The starting design is a 90-residue helical minibinder directed at an archaeal DUF3368 domain-containing protein. Its structures and every effect on binding described here come from computational prediction, so they are plausible estimates and not measurements.

Target sequence: MPVIDASVLIVSGKSGRLALLKELFGSVTVSKEVRDEALRKPGSAEAIALENAVKENWVVVKGTSPPDGTLGKGESSSISLAIQEKDILIIDDRKVAFVASTMGMECRGTPYLLFLGLKRGIIRDRKETIELLAVFVANGLYLSSDVIAEFYALLERM

Starting design: MEEEEEELERAWEIFASGIAFLKELREKVRDYPDDKTLRKNYIDFALNLLEQLEEFLEELEDFPEEDDYEEIREELEDLLEEFEEERKKQ

In silico complex, binder last:
């Protein structure tokens, strides 16, 4: 199962688009630490969306083996879970994604989710794709200019 | 030397794609005059992208090809003025 980092859950949840993960992947997994972070604000849009997704059994919460280092809880747990799952890690933090990639893991960010959604017809067209990106940014998605430029170049080639 | 040229070509690709994206966002703002939330989202995204492209340009300002920087700077400044005006109308 694809592993989802906390920022991806929170942004998509705030945007009312957590279900995009279900449509793309059928089911996804998160660490206990990531779940706890996304539920930190009871009654929030992201907390309600995540609680419903877990109740509906398409977001699966899993424990990971404790790291033997002193790494951060959320980031370390997402990397550990992705190793355990032998699957893609969905994460927007570039430093964490770089660390994970040096360990041989496939990492993708939110722009990849939008591109894949467009390619599979889950997102209707280019116009809706750009609209969703703008909504995600309004809800806390942080992307550098090079990532934004690369995403746009990919859309141009479709 | 080849590595430096490839990095500069990549930088210009970032500016070219970023400016093209800003121009498309400008059209999106014009296309949705009555949807204030969506217009605000496009304007805020464009202003964020502009800020980052200007920072990236400043990181490159020691590069020797002055004419290329000036063209990019002028285009970013023009786009910034347009999106700031759209924000005021919001």
């Amino acid at each position: 199962m694809p592993v989802i980092d906390a920022s991806v859950l929170i942004v998509s949840g705030k945007s009312g688009r957590l279900a995009l993960l279900k449509e793309l992947f059928g089911s996804v997994t998160v660490s206990k630490e990531v779940r706890d972070e996304a539920l930190r604000k009871p009654g929030s849009a992201e907390a309600i969306a995540l609680e419903n997704a877990v109740k509906e059994n398409w977001v699966v919460v899993k424990g990971t083996s404790p790291p033997d280092g002193t790494l951060g809880k959320g980031e370390s747990s997402s990397i550990s879970l992705a190793i355990q799952e032998k699957d893609i890690l969905i994460i927007d933090d570039r430093k964490v994604a770089f660390v994970a990639s040096t360990m041989g893991m496939e990492c993708r960010g939110t722009p990849y989710l939008l591109f894949l959604g467009l390619k599979r017809g889950i997102i209707r067209d280019r116009k809706e794709t750009i609209e969703l990106l703008a909504v995600f940014v309004a809800n806390g998605l942080y992307l550098s200019s090079d990532v934004i430029a690369e995403f746009y170049a990919l859309l141009e080639r479709m | 030397m080849e590595e430096e040229e490839e990095e500069l070509e990549r930088a210009w690709e970032i500016f070219a794609s970023g400016i093209a994206f800003l121009k498309e966002l400008r059209e999106k703002v014009r296309d949705y005059p009555d949807d204030k939330t969506l217009r605000k989202n496009y304007i805020d995204f464009a202003l964020n992208l502009l800020e980052q492209l200007e920072e990236f340009l400043e990181e490159l300002e020691d590069f020797p090809e002055e004419d290329d920087y000036e063209e990019i700077r002028e285009e970013l400044e023009d786009l910034l003025e347009e999106f700031e005006e759209e924000r005021k109308k919001q």

The binder lays its first two helices against a mostly helical site between target residues R126 and E156; every residue numbered above 90 below belongs to the target. In the middle, binder F21 and F45 cover a hydrophobic patch formed by I130, L133, V137 and I148. Along helix 1, I14, S17 and A20 meet D146, A149 and Y152, while E24 forms a salt bridge with R126. K28 and the loop residue Y32 both reach K127. On helix 2, L38, N41 and Y42 lie around E131 and A134, and L49, Q52 and L53 sit near the target loop leading into S145.

Each mutant carries one swap and is compared with the baseline, the best design up to that point.

## Mutant 1: A20G

Binder A20, in helix 1, rests its methyl group against target Y152. The swap to glycine outperforms the starting design in silico and becomes the baseline.

The backbone of G20 now hydrogen-bonds to Y152. Elsewhere, binder N41 gains A138 and F21 loses L133. Glycine usually costs helix stability, but removing the methyl may let the tyrosine approach the main chain closely enough to repay that cost.

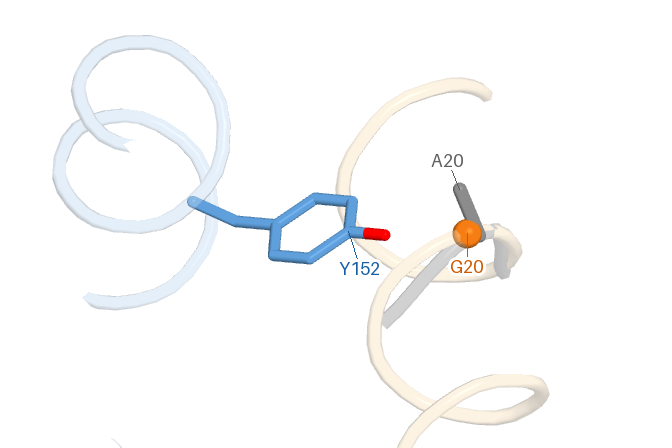
A20G beside target Y152, with the old side chain in gray, the new residue in orange and the target's residues in blue. Only one of the repeated predictions is pictured each time, with dashes for its possible hydrogen bonds; the description keeps to bonds found in a majority of the models.

## Mutant 2: G18V

Also in helix 1, G18 only grazes target A149. Placing a valine here is predicted to be helpful, and the swap joins A20G in the baseline.

V18 contacts S145, I148 and A149. Binder I14 also gains S145, while L49 and Q52 no longer pack against it. The small hydrophobic side chain probably fills space that glycine left empty against the target helix.

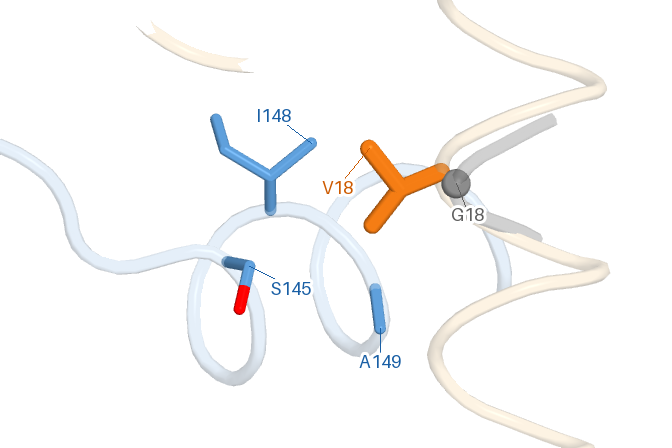
G18V with target S145, I148 and A149.

## Mutant 3: E24D

E24, in helix 1, forms the salt bridge with R126, hydrogen-bonds to Y152 and leans on I130, although it lies near the like-charged E156. Shortened to aspartate, it underperforms severely in silico.

The binder can no longer be placed with confidence. Aspartate keeps the charge but is one methylene shorter, so it may be unable to reach R126 and Y152 together.

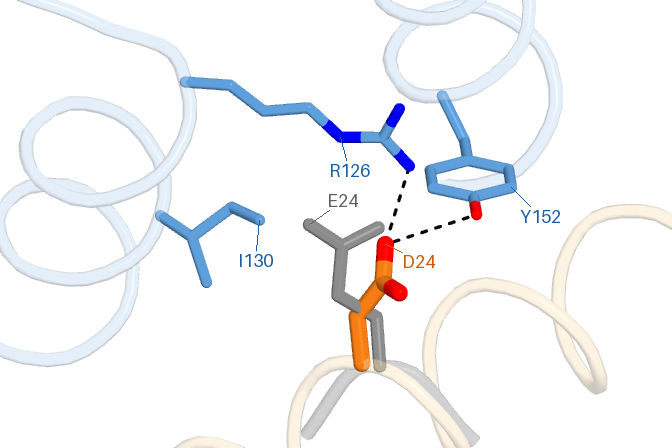
E24D with target R126, I130 and Y152.

## Mutant 4: F45L

From helix 2, the ring of F45 spans target L133, A134, V137 and I148. Leucine in its place is predicted to be harmful, and the baseline keeps phenylalanine.

L45 retains A134 and V137 but loses L133 and I148. Both residues are hydrophobic, so the likely problem is size: leucine covers only part of the patch.

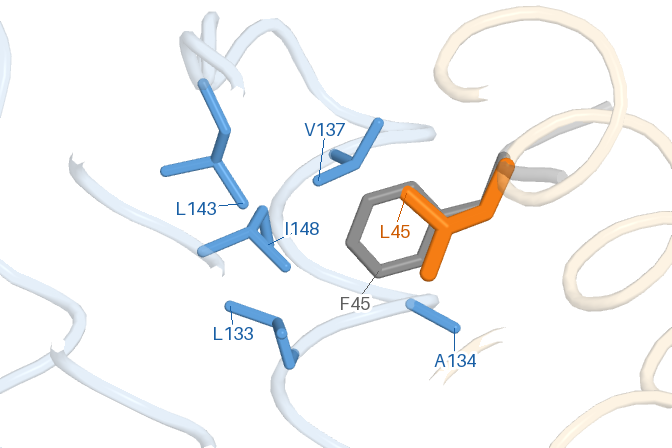
F45L with target L133, A134, V137, L143 and I148.

## Mutant 5: L49I

One turn along helix 2, L49 touches target I148. The swap to its isomer, isoleucine, is predicted to be harmless but brings no clear gain, so it is not kept.

I49 makes the same contact, and the neighbouring F45 trades I148 for L143. This spot seems to accept either branching pattern in an aliphatic side chain.

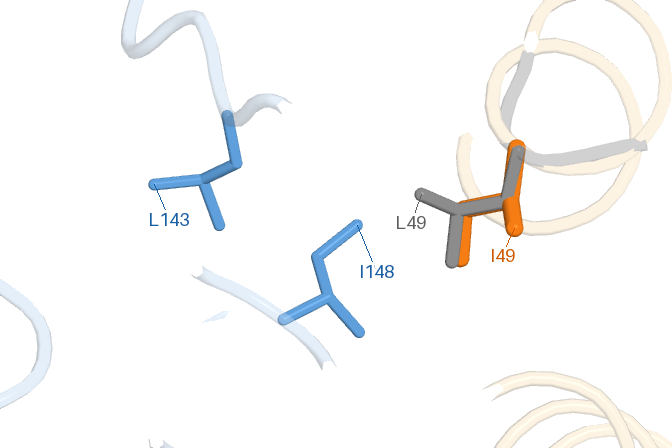
L49I with target L143 and I148.

## Mutant 6: Y32N

Y32, in the loop between helices 1 and 2, lies against target K127 and hydrogen-bonds to it. The asparagine mutant underperforms the baseline in silico.

N32 makes no lasting contact with the target, and the binder adopts a different pose. Asparagine can form hydrogen bonds, but it presumably lacks the reach and the flat surface that let tyrosine hold this edge of the site.

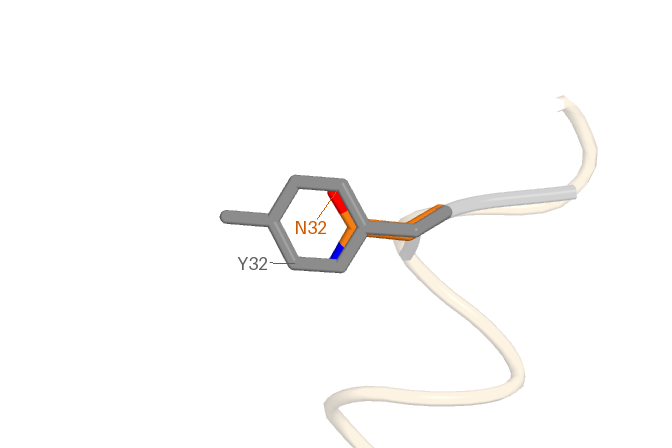
Y32N, with the old binder laid onto the new pose and no target residue near enough to be drawn.

## Mutant 7: L25Q

L25, in helix 1, makes only glancing contact with target I130. Exchanging it for glutamine is predicted to be very harmful.

No reliable pose emerges, which so slight a contact does not explain. The leucine may instead serve the binder's own hydrophobic core, where a polar amide could disturb the arrangement of the helices.

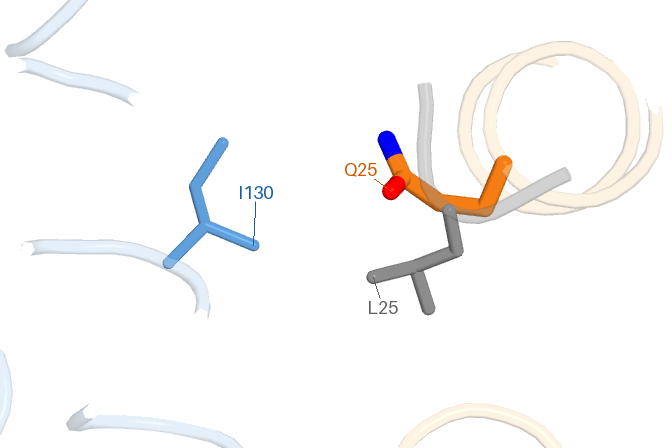
L25Q with target I130.

## Mutant 8: Y42R

Y42, in helix 2, lies across target I130, E131 and A134. With arginine here, the mutant underperforms the baseline by a wide margin in silico.

The model finds no convincing way to dock it. Arginine could in principle pair with E131, but I130 and A134 offer nonpolar surface, which a ring probably covers better than a flexible, charged chain.

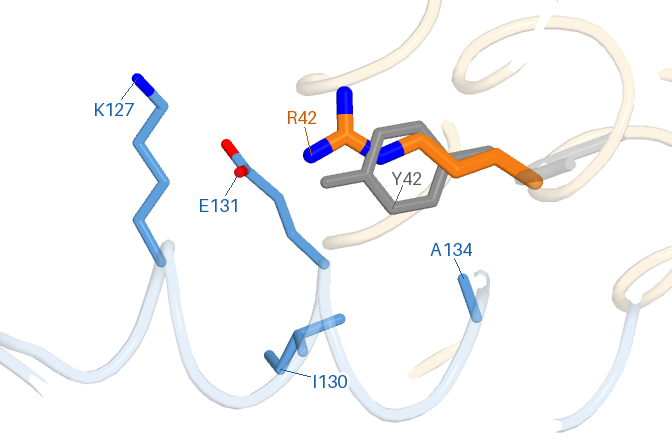
Y42R laid onto the earlier design's pose, with target K127, I130, E131 and A134.

## Mutant 9: Q52G

Q52, in helix 2, touches target Y142 and S144 and hydrogen-bonds to the backbone of L143 and S145. The swap to glycine is predicted to be strongly harmful.

The placement of the binder becomes uncertain. A glutamine amide can both donate and accept hydrogen bonds, which suits exposed loop backbone. Glycine likely removes that anchor and may also loosen the helix.

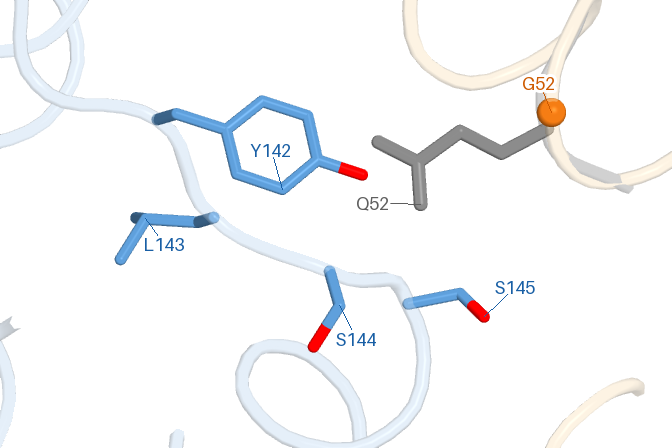
Q52G laid onto the earlier design's pose, with target Y142, L143, S144 and S145.

## Mutant 10: F21W

F21 projects from helix 1 among target I130, I148 and Y152. Enlarged to tryptophan, it underperforms heavily in silico.

The prediction yields no trustworthy complex. Phenylalanine probably fills the available space already, leaving the larger indole no room unless the two proteins move apart.

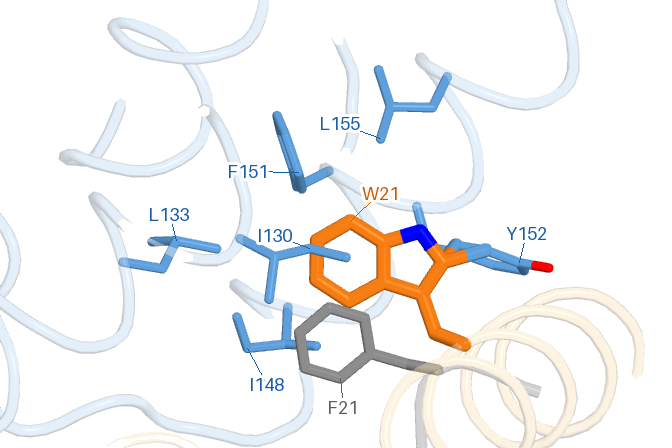
F21W with target I130, L133, I148, F151, Y152 and L155.

## Mutant 11: L38F

Early in helix 2, L38 rests against target E131. Phenylalanine at this position is predicted to be highly harmful.

The binder is left without a well-defined pose. The single original contact says little about why, though a wide, rigid ring may fit poorly where an aliphatic chain can adjust.

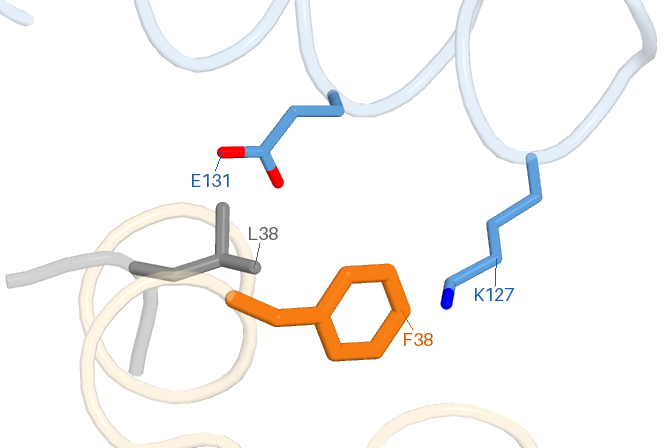
L38F with target K127 and E131.

## Mutant 12: E24K

This swap reverses the charge of E24, the partner of target R126, I130 and Y152 and a close neighbour of E156. In silico, the mutant underperforms the baseline badly.

K24 holds no stable contact and the pose shifts, with binder I14 losing D146, S17 losing A149 and V18 losing S145. Any attraction to E156 seems outweighed by the lost salt bridge and repulsion from R126. Together with E24D, this suggests that both the charge and the length of glutamate matter.

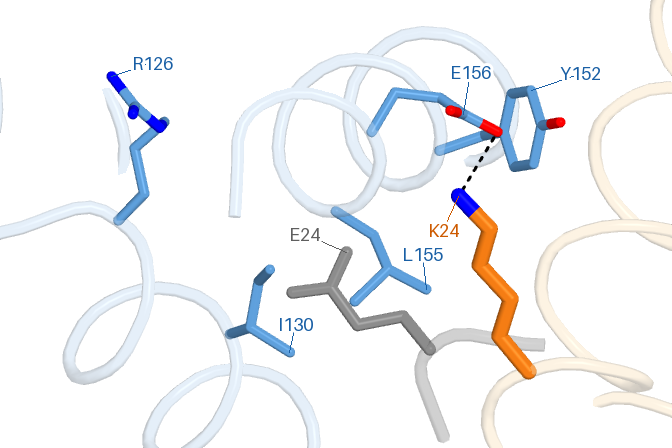
E24K with target R126, I130, Y152, L155 and E156.

## Mutant 13: S17L

The small, polar S17 of helix 1 touches target A149. Leucine here outperforms the baseline in silico and is carried forward with A20G and G18V.

L17 keeps A149 and extends to A153. These alanines present a shallow nonpolar surface, which a medium-sized aliphatic side chain probably covers well. Leucine also favors a helix more than serine does.

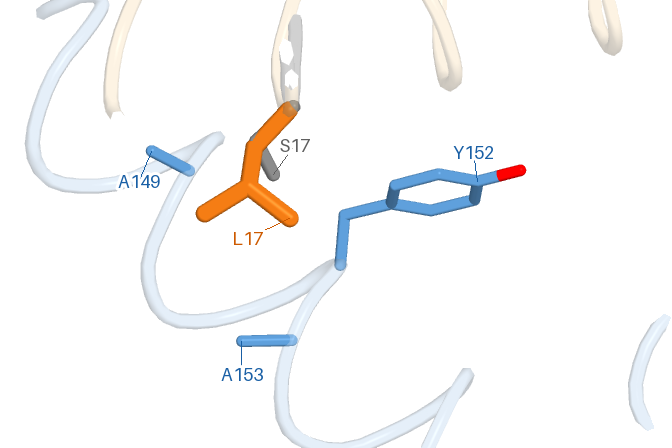
S17L with target A149, Y152 and A153.

## Mutant 14: L38M

L38, the helix 2 contact for target E131, is now exchanged for methionine. The swap is predicted to be harmless, performing about as well as the baseline, and leucine stays.

M38 keeps E131 and adds V135, without evident benefit. Its tolerance, set against the result for phenylalanine, suggests that the position takes a flexible hydrophobic chain more readily than a ring.

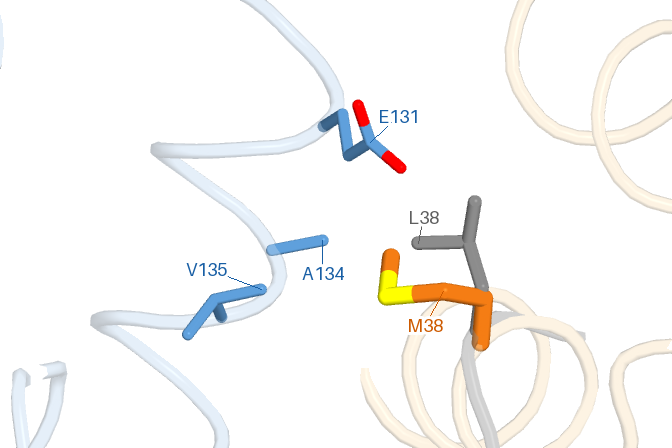
L38M with target E131, A134 and V135.

## Mutant 15: L25S

Here serine replaces L25, the helix 1 residue that just brushes target I130. The mutant underperforms drastically in silico.

S25 has no persistent target contact, and the binder sits in a different pose. Two polar residues of different sizes have now fared poorly here, supporting the inference that leucine helps maintain the binder's own shape.

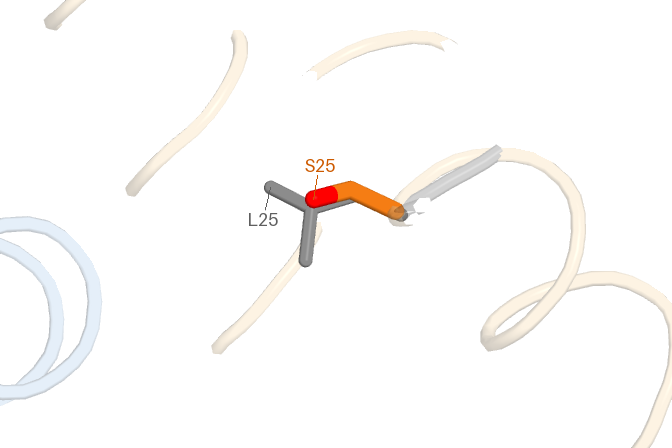
L25S, with the old binder laid onto the new pose and no target residue close enough to be drawn.

## Mutant 16: F21W

Tryptophan is tried at F21 on the baseline that now contains L17, where the phenylalanine still contacts target I130, I148 and Y152. The swap is predicted to be severely harmful.

Once again the model cannot settle on a pose. The added contact one turn away does not compensate, consistent with a size limit at position 21.

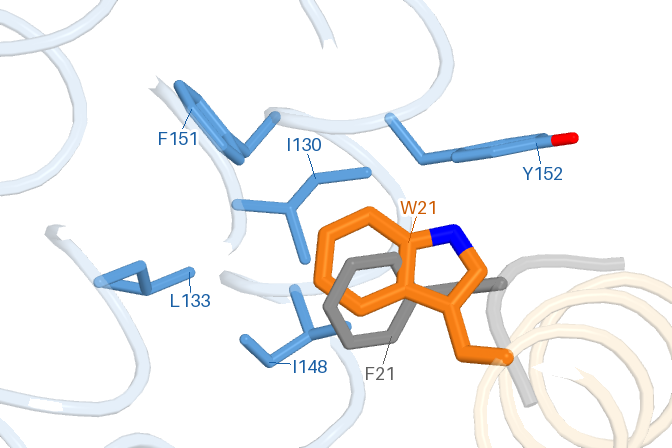
F21W with target I130, L133, I148, F151 and Y152.

## Mutant 17: K88A

K88 lies in helix 3 and has no regular contact with the target. Alanine there is predicted to be harmless, leaving performance essentially level, and is not adopted.

A88 does not engage the target either. Binder I14 loses S145, with no apparent cost. A neutral result is unsurprising for a position outside the interface.

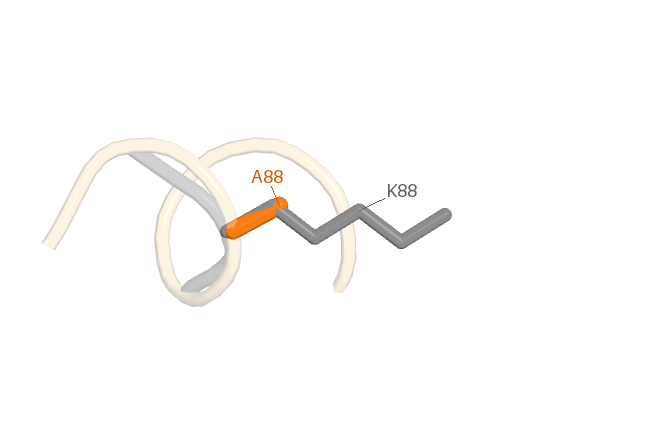
K88A, with no target residue near enough to be drawn.

## Mutant 18: L17F

L17, in helix 1, covers target A149 and A153. The phenylalanine mutant greatly underperforms in silico, so the baseline retains leucine.

No dependable pose is found. Since leucine improves on serine but phenylalanine does not, the benefit seems to depend on fit as well as hydrophobicity, and a rigid ring may crowd the target helix.

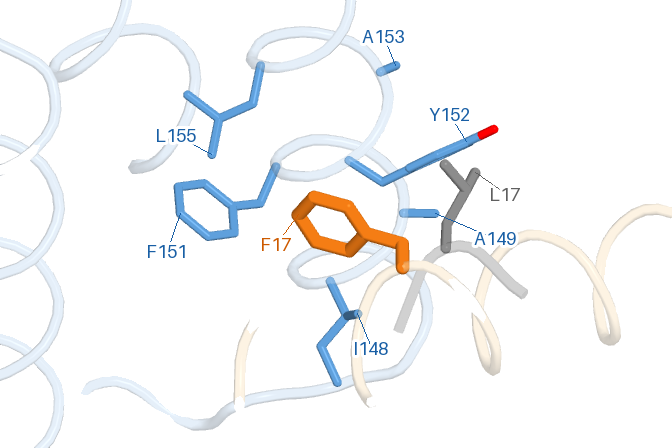
L17F with target I148, A149, F151, Y152, A153 and L155.

## The resulting design

The best design overall is mutant 13, which combines S17L, G18V and A20G, all in helix 1. It far outperforms the starting design in silico, and its interface is predicted with confidence.

Final design: MEEEEEELERAWEIFALVIGFLKELREKVRDYPDDKTLRKNYIDFALNLLEQLEEFLEELEDFPEEDDYEEIREELEDLLEEFEEERKKQ

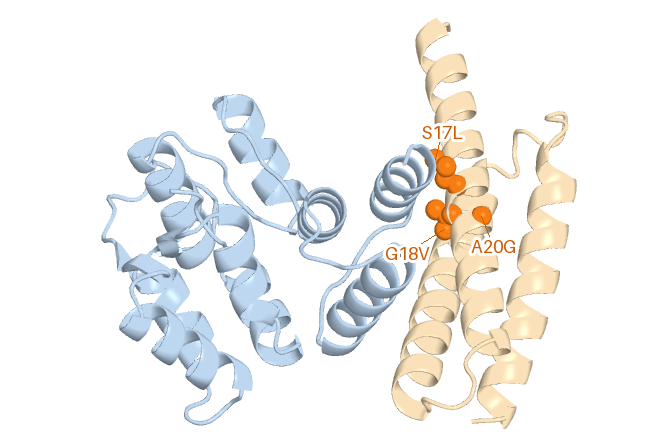
The whole final complex, with the target in pale blue, the binder in pale orange and the side chains that differ from the start as orange spheres.

## What the target asks of a binder

The predictions favor an aromatic centre of closely matched size: binder F21 against target I130, I148 and Y152, F45 across L133, A134, V137 and I148, and Y42 over E131 and A134. Polar anchors flank it. Position 24 needs a glutamate to reach R126 and Y152, position 52 is served by a glutamine bonding to the backbone of L143 and S145, and Y32 holds the edge at K127.

Along the target helix from S145 to A153, the predictions favor leucine at binder position 17 and valine at 18, with glycine at 20 letting Y152 meet the backbone. Position 38 accepts leucine or methionine, and 49 leucine or isoleucine. L25 is best kept hydrophobic despite its minimal contact with the target.

The changes to avoid, on these predictions, are aromatic rings at 17 or 38, a larger ring at 21, smaller side chains at 32, 45 or 52, arginine at 42, polar residues at 25, and a shorter or oppositely charged residue at 24.